Engineer: A tryptophan sits in one of the helices at this site, on a helix-turn-helix transcriptional regulator from Terriglobia. The binder is a nanobody, numbered sequentially along its chain.

Target: MTVPIQRDIYPNLKLRIYTSGLRQNRMAKMLGIDEAHLSKIINGFREPSEDLRARIAELLHCDSAWLFHKVFVTEESPVMDSELRPPSK

Starting binder: QVQLQESGGGLVQAGGSLRLSCAASGRTSDLDFVGWFRQAPGKEREFVTAINLADGDTNYADSVKGRFTISRDNAKNTAYLQMNSLKPEDTAVYYCAGFKLTYTPSLGITEYWGQGTQVTVSS

Structure prediction before any mutation:
């Protein structure tokens, strides 16, 4: 039994960071956030603030609207034991 | 699984134009992006442009914006780079690249590269 998990992702952002040649830990340091926070943004688990979006766009020398174009996805996730879900992970 | 073949490079005078082609074969429906990168002598490979194959959205590096245009022909599985108003600093080996994004469990990228084609812009 699965349940849908819905989130927005930023495919253009992920591509641009991957191809930038900047290591993710270095990029996070330049942005003043931890690497886990940056990773969650890249993978669609956290929404960046407007200020952070602008700073990422400036760092990558890339158009912000293009970077943060959203694609909505639905993923299947197994139902956890006894229909309980853990608190946030 | 995906093979990419560039063509169309060559020598051109400053101010001239070239069109590069990138023919894709294999499991091309797996690709999420096609793009162009370039590498000048002594420099690292740099992003030029990409197109998102799902919606056709495009992005350009600032140095080429307004001069270069990426497009594709779905029927031929071919992407194109139209290069206008060429400058000596555009001299580089140009690479076609294809990318497949994965979204579970950790999001990854599979990349496919062509062999590169030389573009030389003389002053």
């Amino acid at each position: 039994m699965t349940v849908p998990i819905q989130r927005d992702i930023y495919p253009n952002l992920k591509l641009r960071i991957y191809t930038s040649g900047l290591r993710q830990n270095r990029m996070a340091k330049m942005l003043g956030i931890d690497e886990a926070h940056l990773s969650k943004i890249i993978n669609g688990f956290r929404e960046p603030s407007e200020d952070l979006r602008a700073r990422i766009a400036e760092l990558l020398h890339c158009d912000s609207a293009w970077l943060f174009h959203k694609v909505f996805v639905t993923e299947e996730s197994p139902v956890m034991d006894s229909e309980l879900r853990p608190p946030s992970k | 699984q995906v093979q990419l073949q560039e063509s169309g490079g060559g020598l051109v005078q400053a101010g001239g134009s070239l069109r590069l082609s990138c023919a894709a074969s294999g499991r091309t429906s797996d690709l999420d992006f096609v793009g162009w990168f370039r590498q000048a002598p002594g420099k690292e490979r740099e992003f030029v442009t990409a197109i998102n194959l799902a919606d056709g959205d495009t992005n350009y590096a600032d140095s080429v914006k307004g001069r270069f245009t990426i497009s594709r022909d779905n029927a031929k599985n071919t992407a194109y780079l139209q290069m206008n108003s060429l400058k000596p600093e555009d001299t580089a080996v140009y690479y076609c690249a294809g990318f497949k994004l994965t979204y579970t469990p950790s999001l990854g990228i599979t990349e496919y590269w062509g062999q590169g084609t030389q573009v030389t812009v003389s002053s």

What holds them together?

Analyst: The binder's CDR2 meets that tryptophan, Trp66, while CDR1 and CDR3 cover the target helix running from Pro11 to Thr19. Every structure and binding outcome here is computed, not measured.

Engineer: Will F33Y/E111P let the binder engage the target more strongly?

Analyst: Yes, plainly so in the prediction. In CDR1, Tyr33 keeps contact with target Leu15, leaves Pro11 and hydrogen-bonds to Asn12, plausibly through its added hydroxyl. In CDR3, Pro111 rests on target Tyr18 without glutamate's hydrogen bond. Binder Leu107 also gains a backbone bond to target Asn43. This becomes the running best.

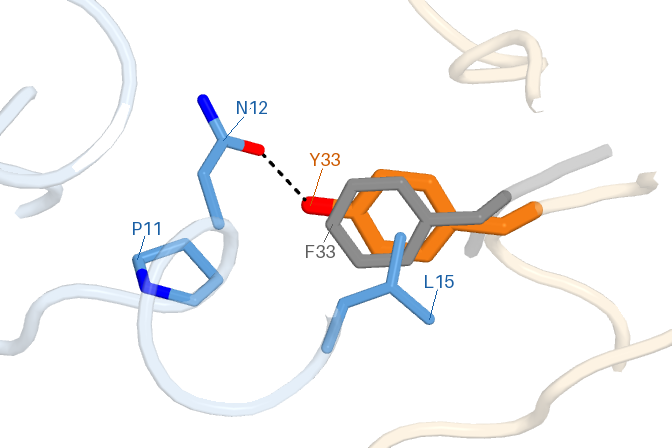
F33Y beside target Pro11, Asn12 and Leu15, with the old side chain gray, the new orange and target residues blue. Here and below, any dashes link polar atoms that lie close in one sampled model; the description keeps to bonds found in a majority of the models.

Engineer: After D57Q/F99Y, how well does it bind?

Analyst: Probably less well than the running best. Gln57 in CDR2 leans on target Trp66, which aspartate only grazed, and Tyr99 in CDR3 keeps phenylalanine's contacts with target Leu15, Tyr18 and Thr19. The contacts don't explain the drop.

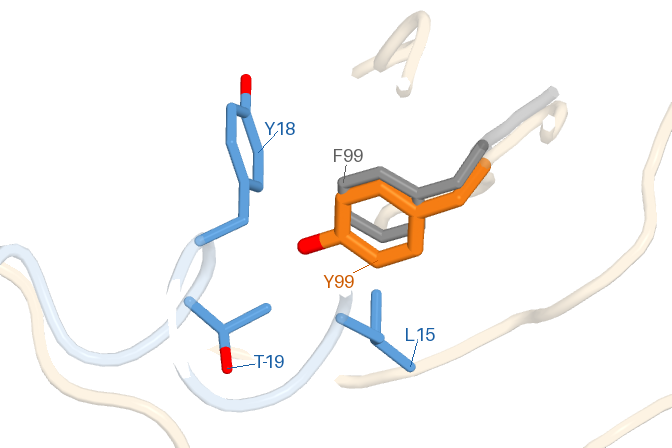
F99Y with target Leu15, Tyr18 and Thr19.

Engineer: Weaker or stronger with V34A/Y103V/T104G?

Analyst: Much stronger, as modelled. Position 34 has no steady contact either way. In CDR3, Val103 keeps target Val73 but releases Ile9, and Gly104 trades threonine's contact with target Glu75 for a backbone hydrogen bond to Arg7. Glycine's flexibility may let the loop settle there, though no mutation is isolated. All three join the running best.

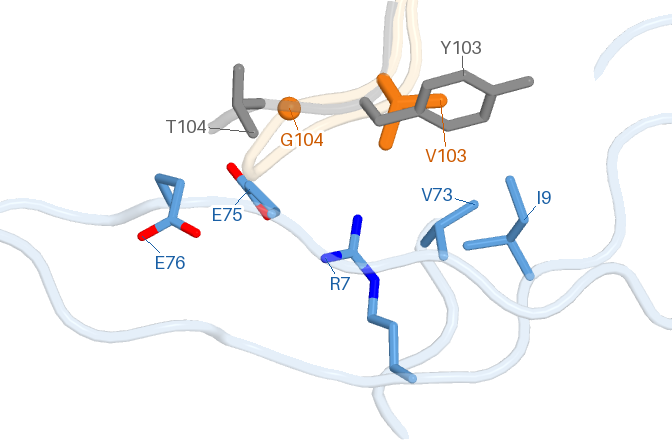
Y103V/T104G near target Arg7, Ile9, Val73 and Glu75.

Engineer: Will Y33F/D57T/L101S strengthen the interaction?

Analyst: No, it is predicted to be far weaker. Phe33 cannot make tyrosine's hydrogen bonds to target Asn12. Thr57 still bonds to target Trp66, and Ser101 replaces a marginal contact. Binder Gly104 and Leu107 lose their backbone bonds to target Arg7 and Asn43, and new CDR2 bonds apparently don't compensate.

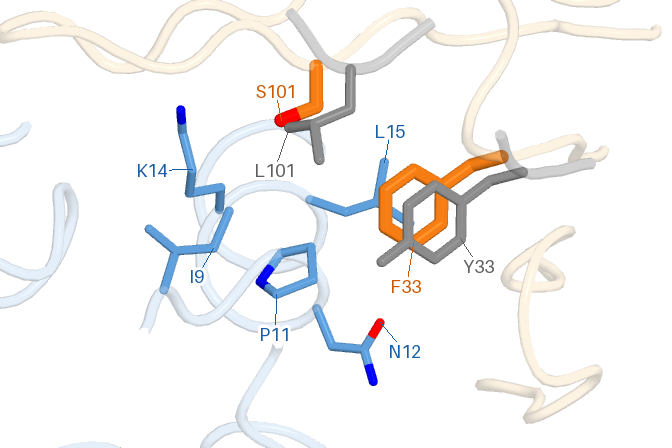
Y33F/L101S near target Pro11, Asn12, Lys14 and Leu15.

Engineer: How does the binder fare after S106D/L107T/G108R?

Analyst: Probably worse. Thr107 keeps the backbone bonds to target Lys14 and Asn43 and adds a side-chain bond to Asn43, but loses leucine's packing against both and Ile9. Asp106 and Arg108 contribute little contact. The lost nonpolar bulk is a likely cost.

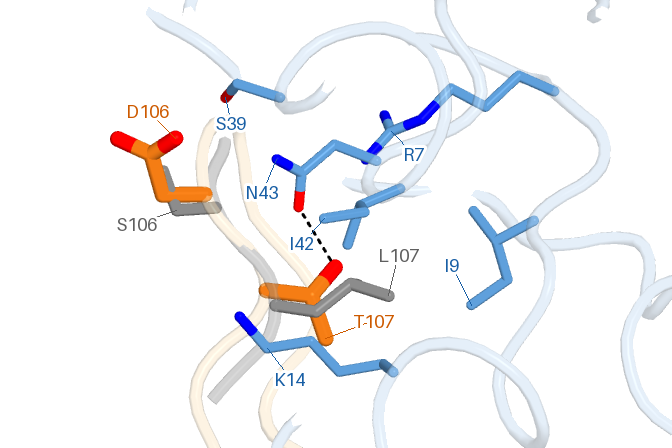
S106D/L107T near target Ile9, Lys14 and Asn43.

Engineer: Weaker or stronger with A50L/L107V?

Analyst: Weaker, in the prediction. Leu50 in CDR2 reaches target Leu15, while the shorter Val107 keeps its backbone bonds but no longer nestles against target Asn43. The pose shifts too, so either mutation could be responsible.

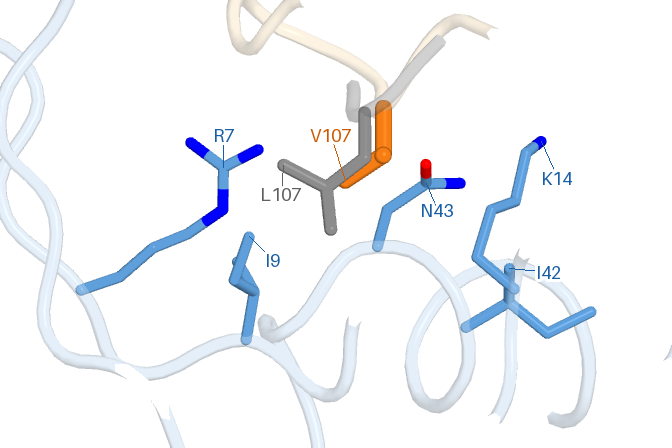
L107V near target Ile9, Lys14 and Asn43, with the old binder laid onto the new pose.

Engineer: Will K100R/S106D tighten binding?

Analyst: No, predicted binding is about the same. Neither lysine nor arginine at 100 holds steady contact. Asp106 hydrogen-bonds to target Asn43, which serine only brushed, without evident benefit. The running best stays.

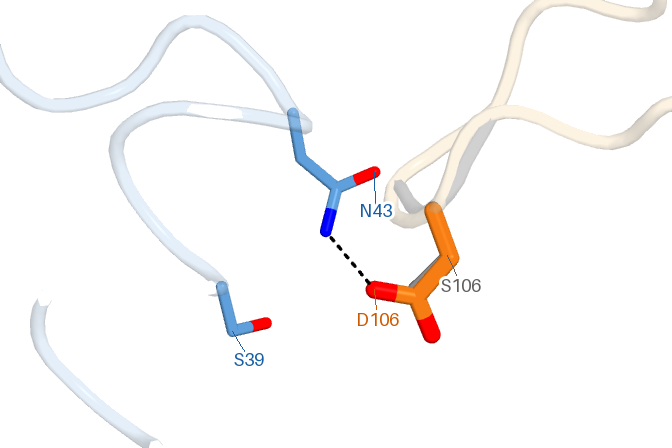
S106D beside target Ser39 and Asn43.

Engineer: After T58A/S106D, how well does it bind?

Analyst: Probably about as well as before, so neither is kept. Position 58 only skims target Trp66 either way, and Asp106 again bonds to target Asn43. Perhaps that bond merely replaces one to water.

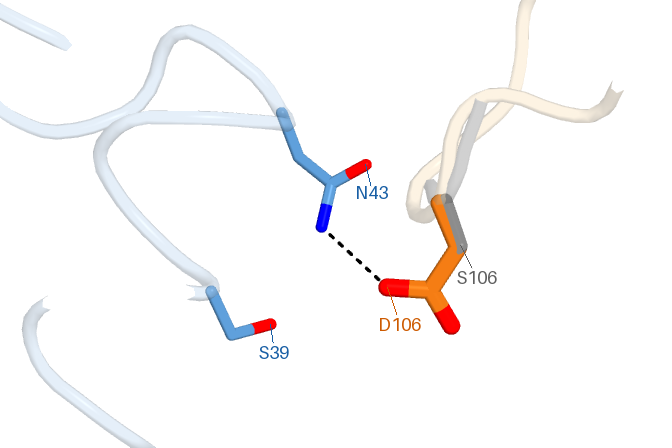
S106D with target Ser39 and Asn43.

Engineer: Weaker or stronger with N52D/T58L?

Analyst: Weaker, as computed. In CDR2, Asp52 loses asparagine's faint touch on target Asn12, and Leu58 remains at the fringe of target Trp66. Such small contact changes leave the decline unexplained.

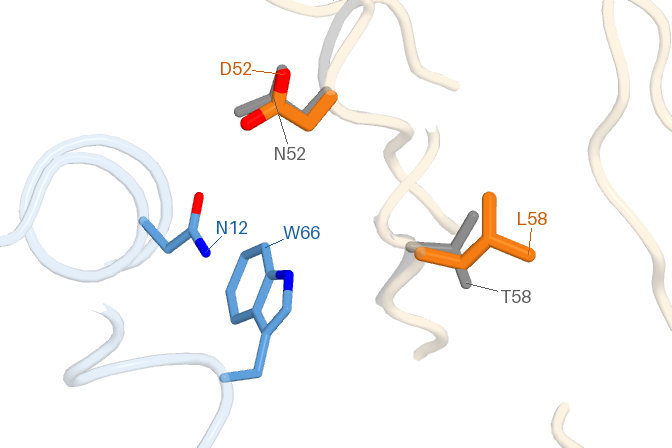
N52D/T58L near target Asn12 and Trp66.

Engineer: Will D55L/I109D improve engagement?

Analyst: No, the prediction is far worse, with no reliable placement of the binder. Asp55 only grazed target His69, but Ile109 in CDR3 lay against target Lys14, Leu15 and Tyr18. A carboxylate on that largely nonpolar surface would be costly to strip of water, making I109D the likelier cause.

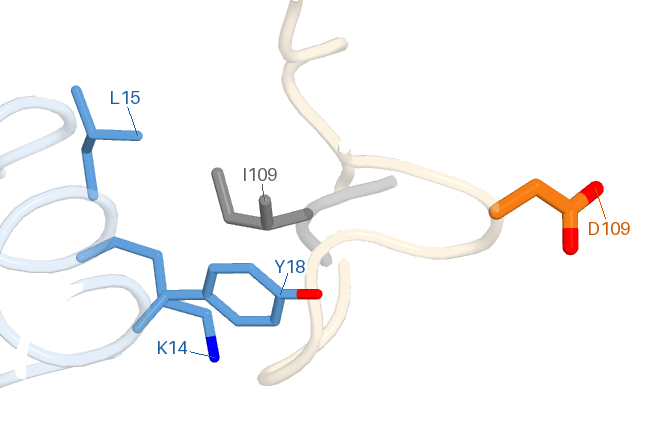
I109D by target Lys14, Leu15 and Tyr18, with the variant laid onto the earlier design's pose.

Engineer: How well does it bind after F99Y/L107I/I109D?

Analyst: Probably far less well, and again the pose is unresolved. All three original side chains lay on the target helix around Lys14 to Thr19. Sharing I109D with the previous variant adds suspicion without isolating it.

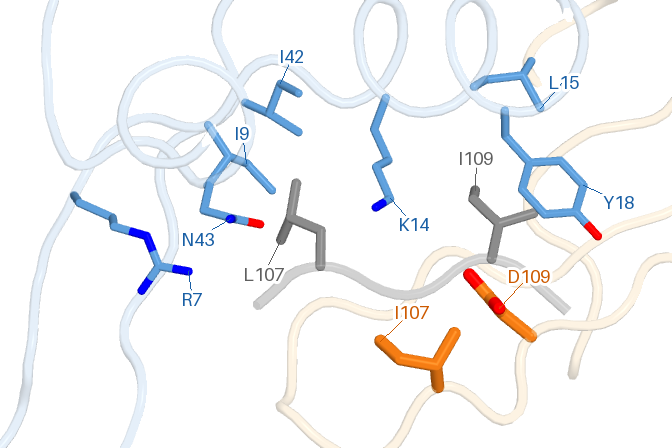
L107I/I109D near target Ile9, Lys14, Tyr18 and Asn43, with the variant laid onto the earlier design's pose.

Engineer: Weaker or stronger with Y33T/L107M?

Analyst: Much weaker, as modelled. Thr33 still touches target Leu15 but seems too short to bond to Asn12. Met107 reaches target Pro11 yet loses Asn43, backbone bond included. Both losses may matter.

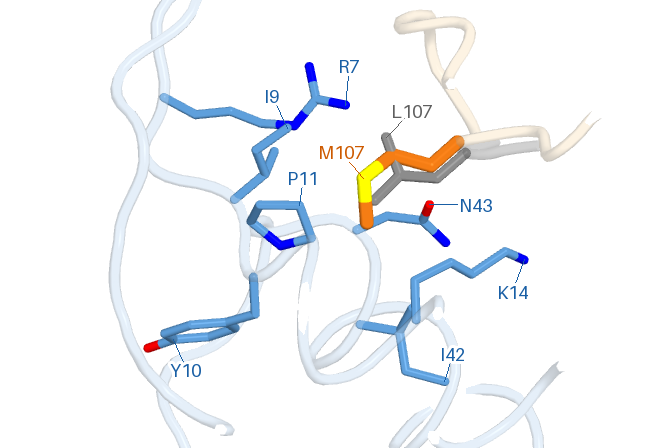
L107M among target Ile9, Pro11, Lys14 and Asn43.

Engineer: Will V103P/P105I give a firmer hold?

Analyst: No, a far weaker one is expected. Pro103 loses target Val73. Ile105 gains firmer contact with target Phe45, and binder Gly104 bonds to target Glu75, but moving a rigid proline may distort the loop.

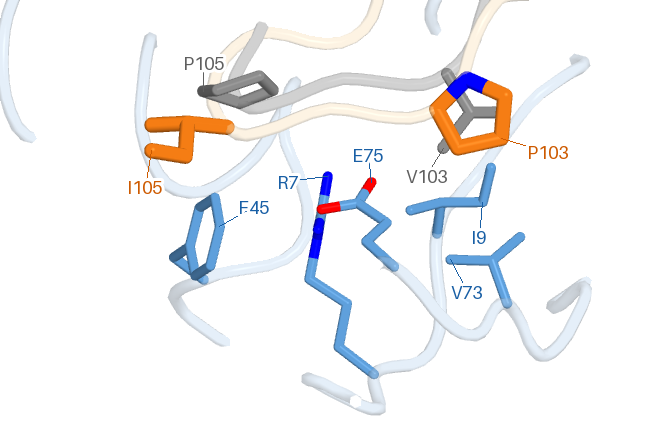
V103P/P105I near target Arg7, Phe45, Val73 and Glu75.

Engineer: After F99Y/P105R, how well does it bind?

Analyst: Probably about as well as the running best, which stays. Tyr99 preserves the contacts with target Leu15, Tyr18 and Thr19. Arg105 bonds through its backbone to target Glu75, which proline, lacking an amide hydrogen, only skimmed. Both seem tolerated, unless their effects cancel.

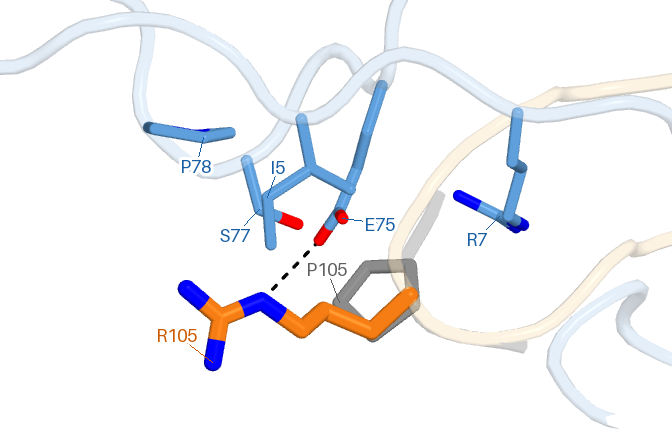
P105R near target Arg7 and Glu75.

Engineer: Weaker or stronger with F99L/G104K/I109V?

Analyst: Far weaker, in the prediction. Leu99 loses target Tyr18 and Thr19, and Val109 loses Leu15, so smaller side chains seem to leave the helix poorly covered. Lys104 touches target Glu75 but forfeits the bond to Arg7, and binder Val103 slips off target Val73.

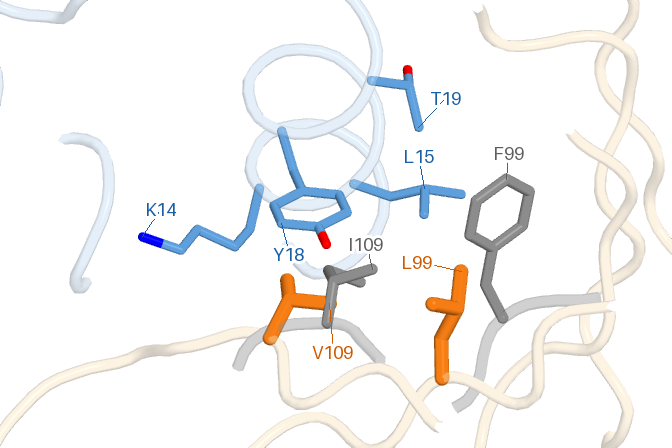
F99L/I109V against target Lys14, Leu15, Tyr18 and Thr19.

Engineer: Will N52S/P105D/P111I help it engage?

Analyst: No, computed binding falls sharply. Ser52 has no steady contact. Asp105 lies near target Glu75, where like charges may repel. Ile111 still touches target Tyr18, but binder Phe99 loses it, perhaps because CDR3 rearranges without its prolines.

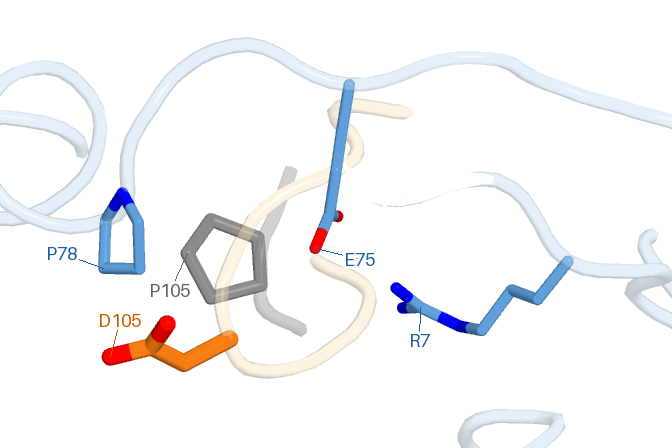
P105D near target Arg7, Glu75 and Pro78.

Engineer: How does it bind after N59F/P111L?

Analyst: Probably less well. Phe59 in CDR2 adds target Arg16 and Cys62 to its Trp66 contact, and Leu111 stays on target Tyr18. In the binder's framework, Phe47 replaces Phe37 against target Thr19. Wider contact doesn't explain a decline, though losing proline's rigidity might.

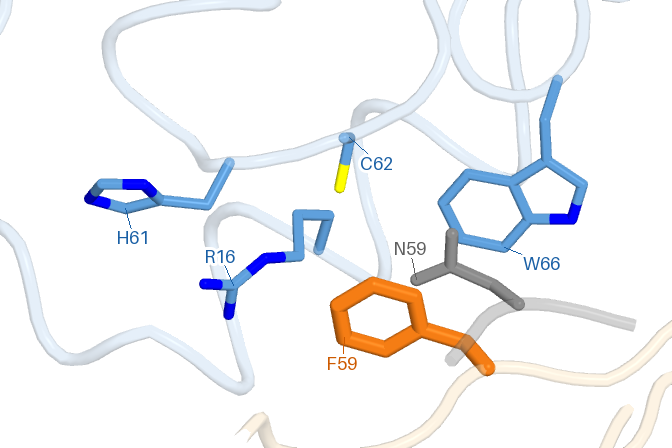
N59F with target Arg16, Cys62 and Trp66.

Engineer: Which design is best overall, and what does this target want?

Analyst: The one carrying F33Y/V34A/Y103V/T104G/E111P. It is predicted to bind far better than the start, with moderate confidence in its interface.

Final binder: QVQLQESGGGLVQAGGSLRLSCAASGRTSDLDYAGWFRQAPGKEREFVTAINLADGDTNYADSVKGRFTISRDNAKNTAYLQMNSLKPEDTAVYYCAGFKLTVGPSLGITPYWGQGTQVTVSS

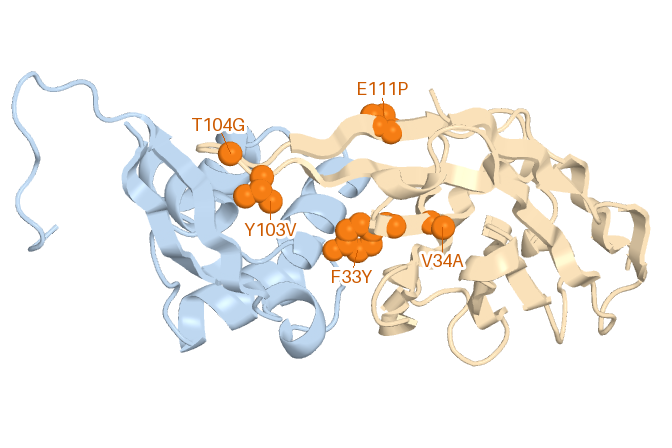
The final complex, target pale blue and binder pale orange, with side chains changed from the start as orange spheres.

Analyst: The predictions favor nonpolar cover for the target helix from Lys14 to Thr19: an aromatic at binder position 99, isoleucine at 109, proline at 111 and framework Phe37. They favor tyrosine at 33, long enough to hydrogen-bond to target Asn12, and leucine at 107, which combines nonpolar contact with backbone bonds to target Lys14 and Asn43. Binder Val103 and Gly104 suit target Val73 and Arg7, while Asp57 and Asn59 meet target Trp66.

With mutations always grouped, these preferences are inferences. They argue against aspartate at 109, smaller side chains at 33, 99 or 107, and replacing Gly104. Extra contacts at the edges bring no predicted gain in these variants.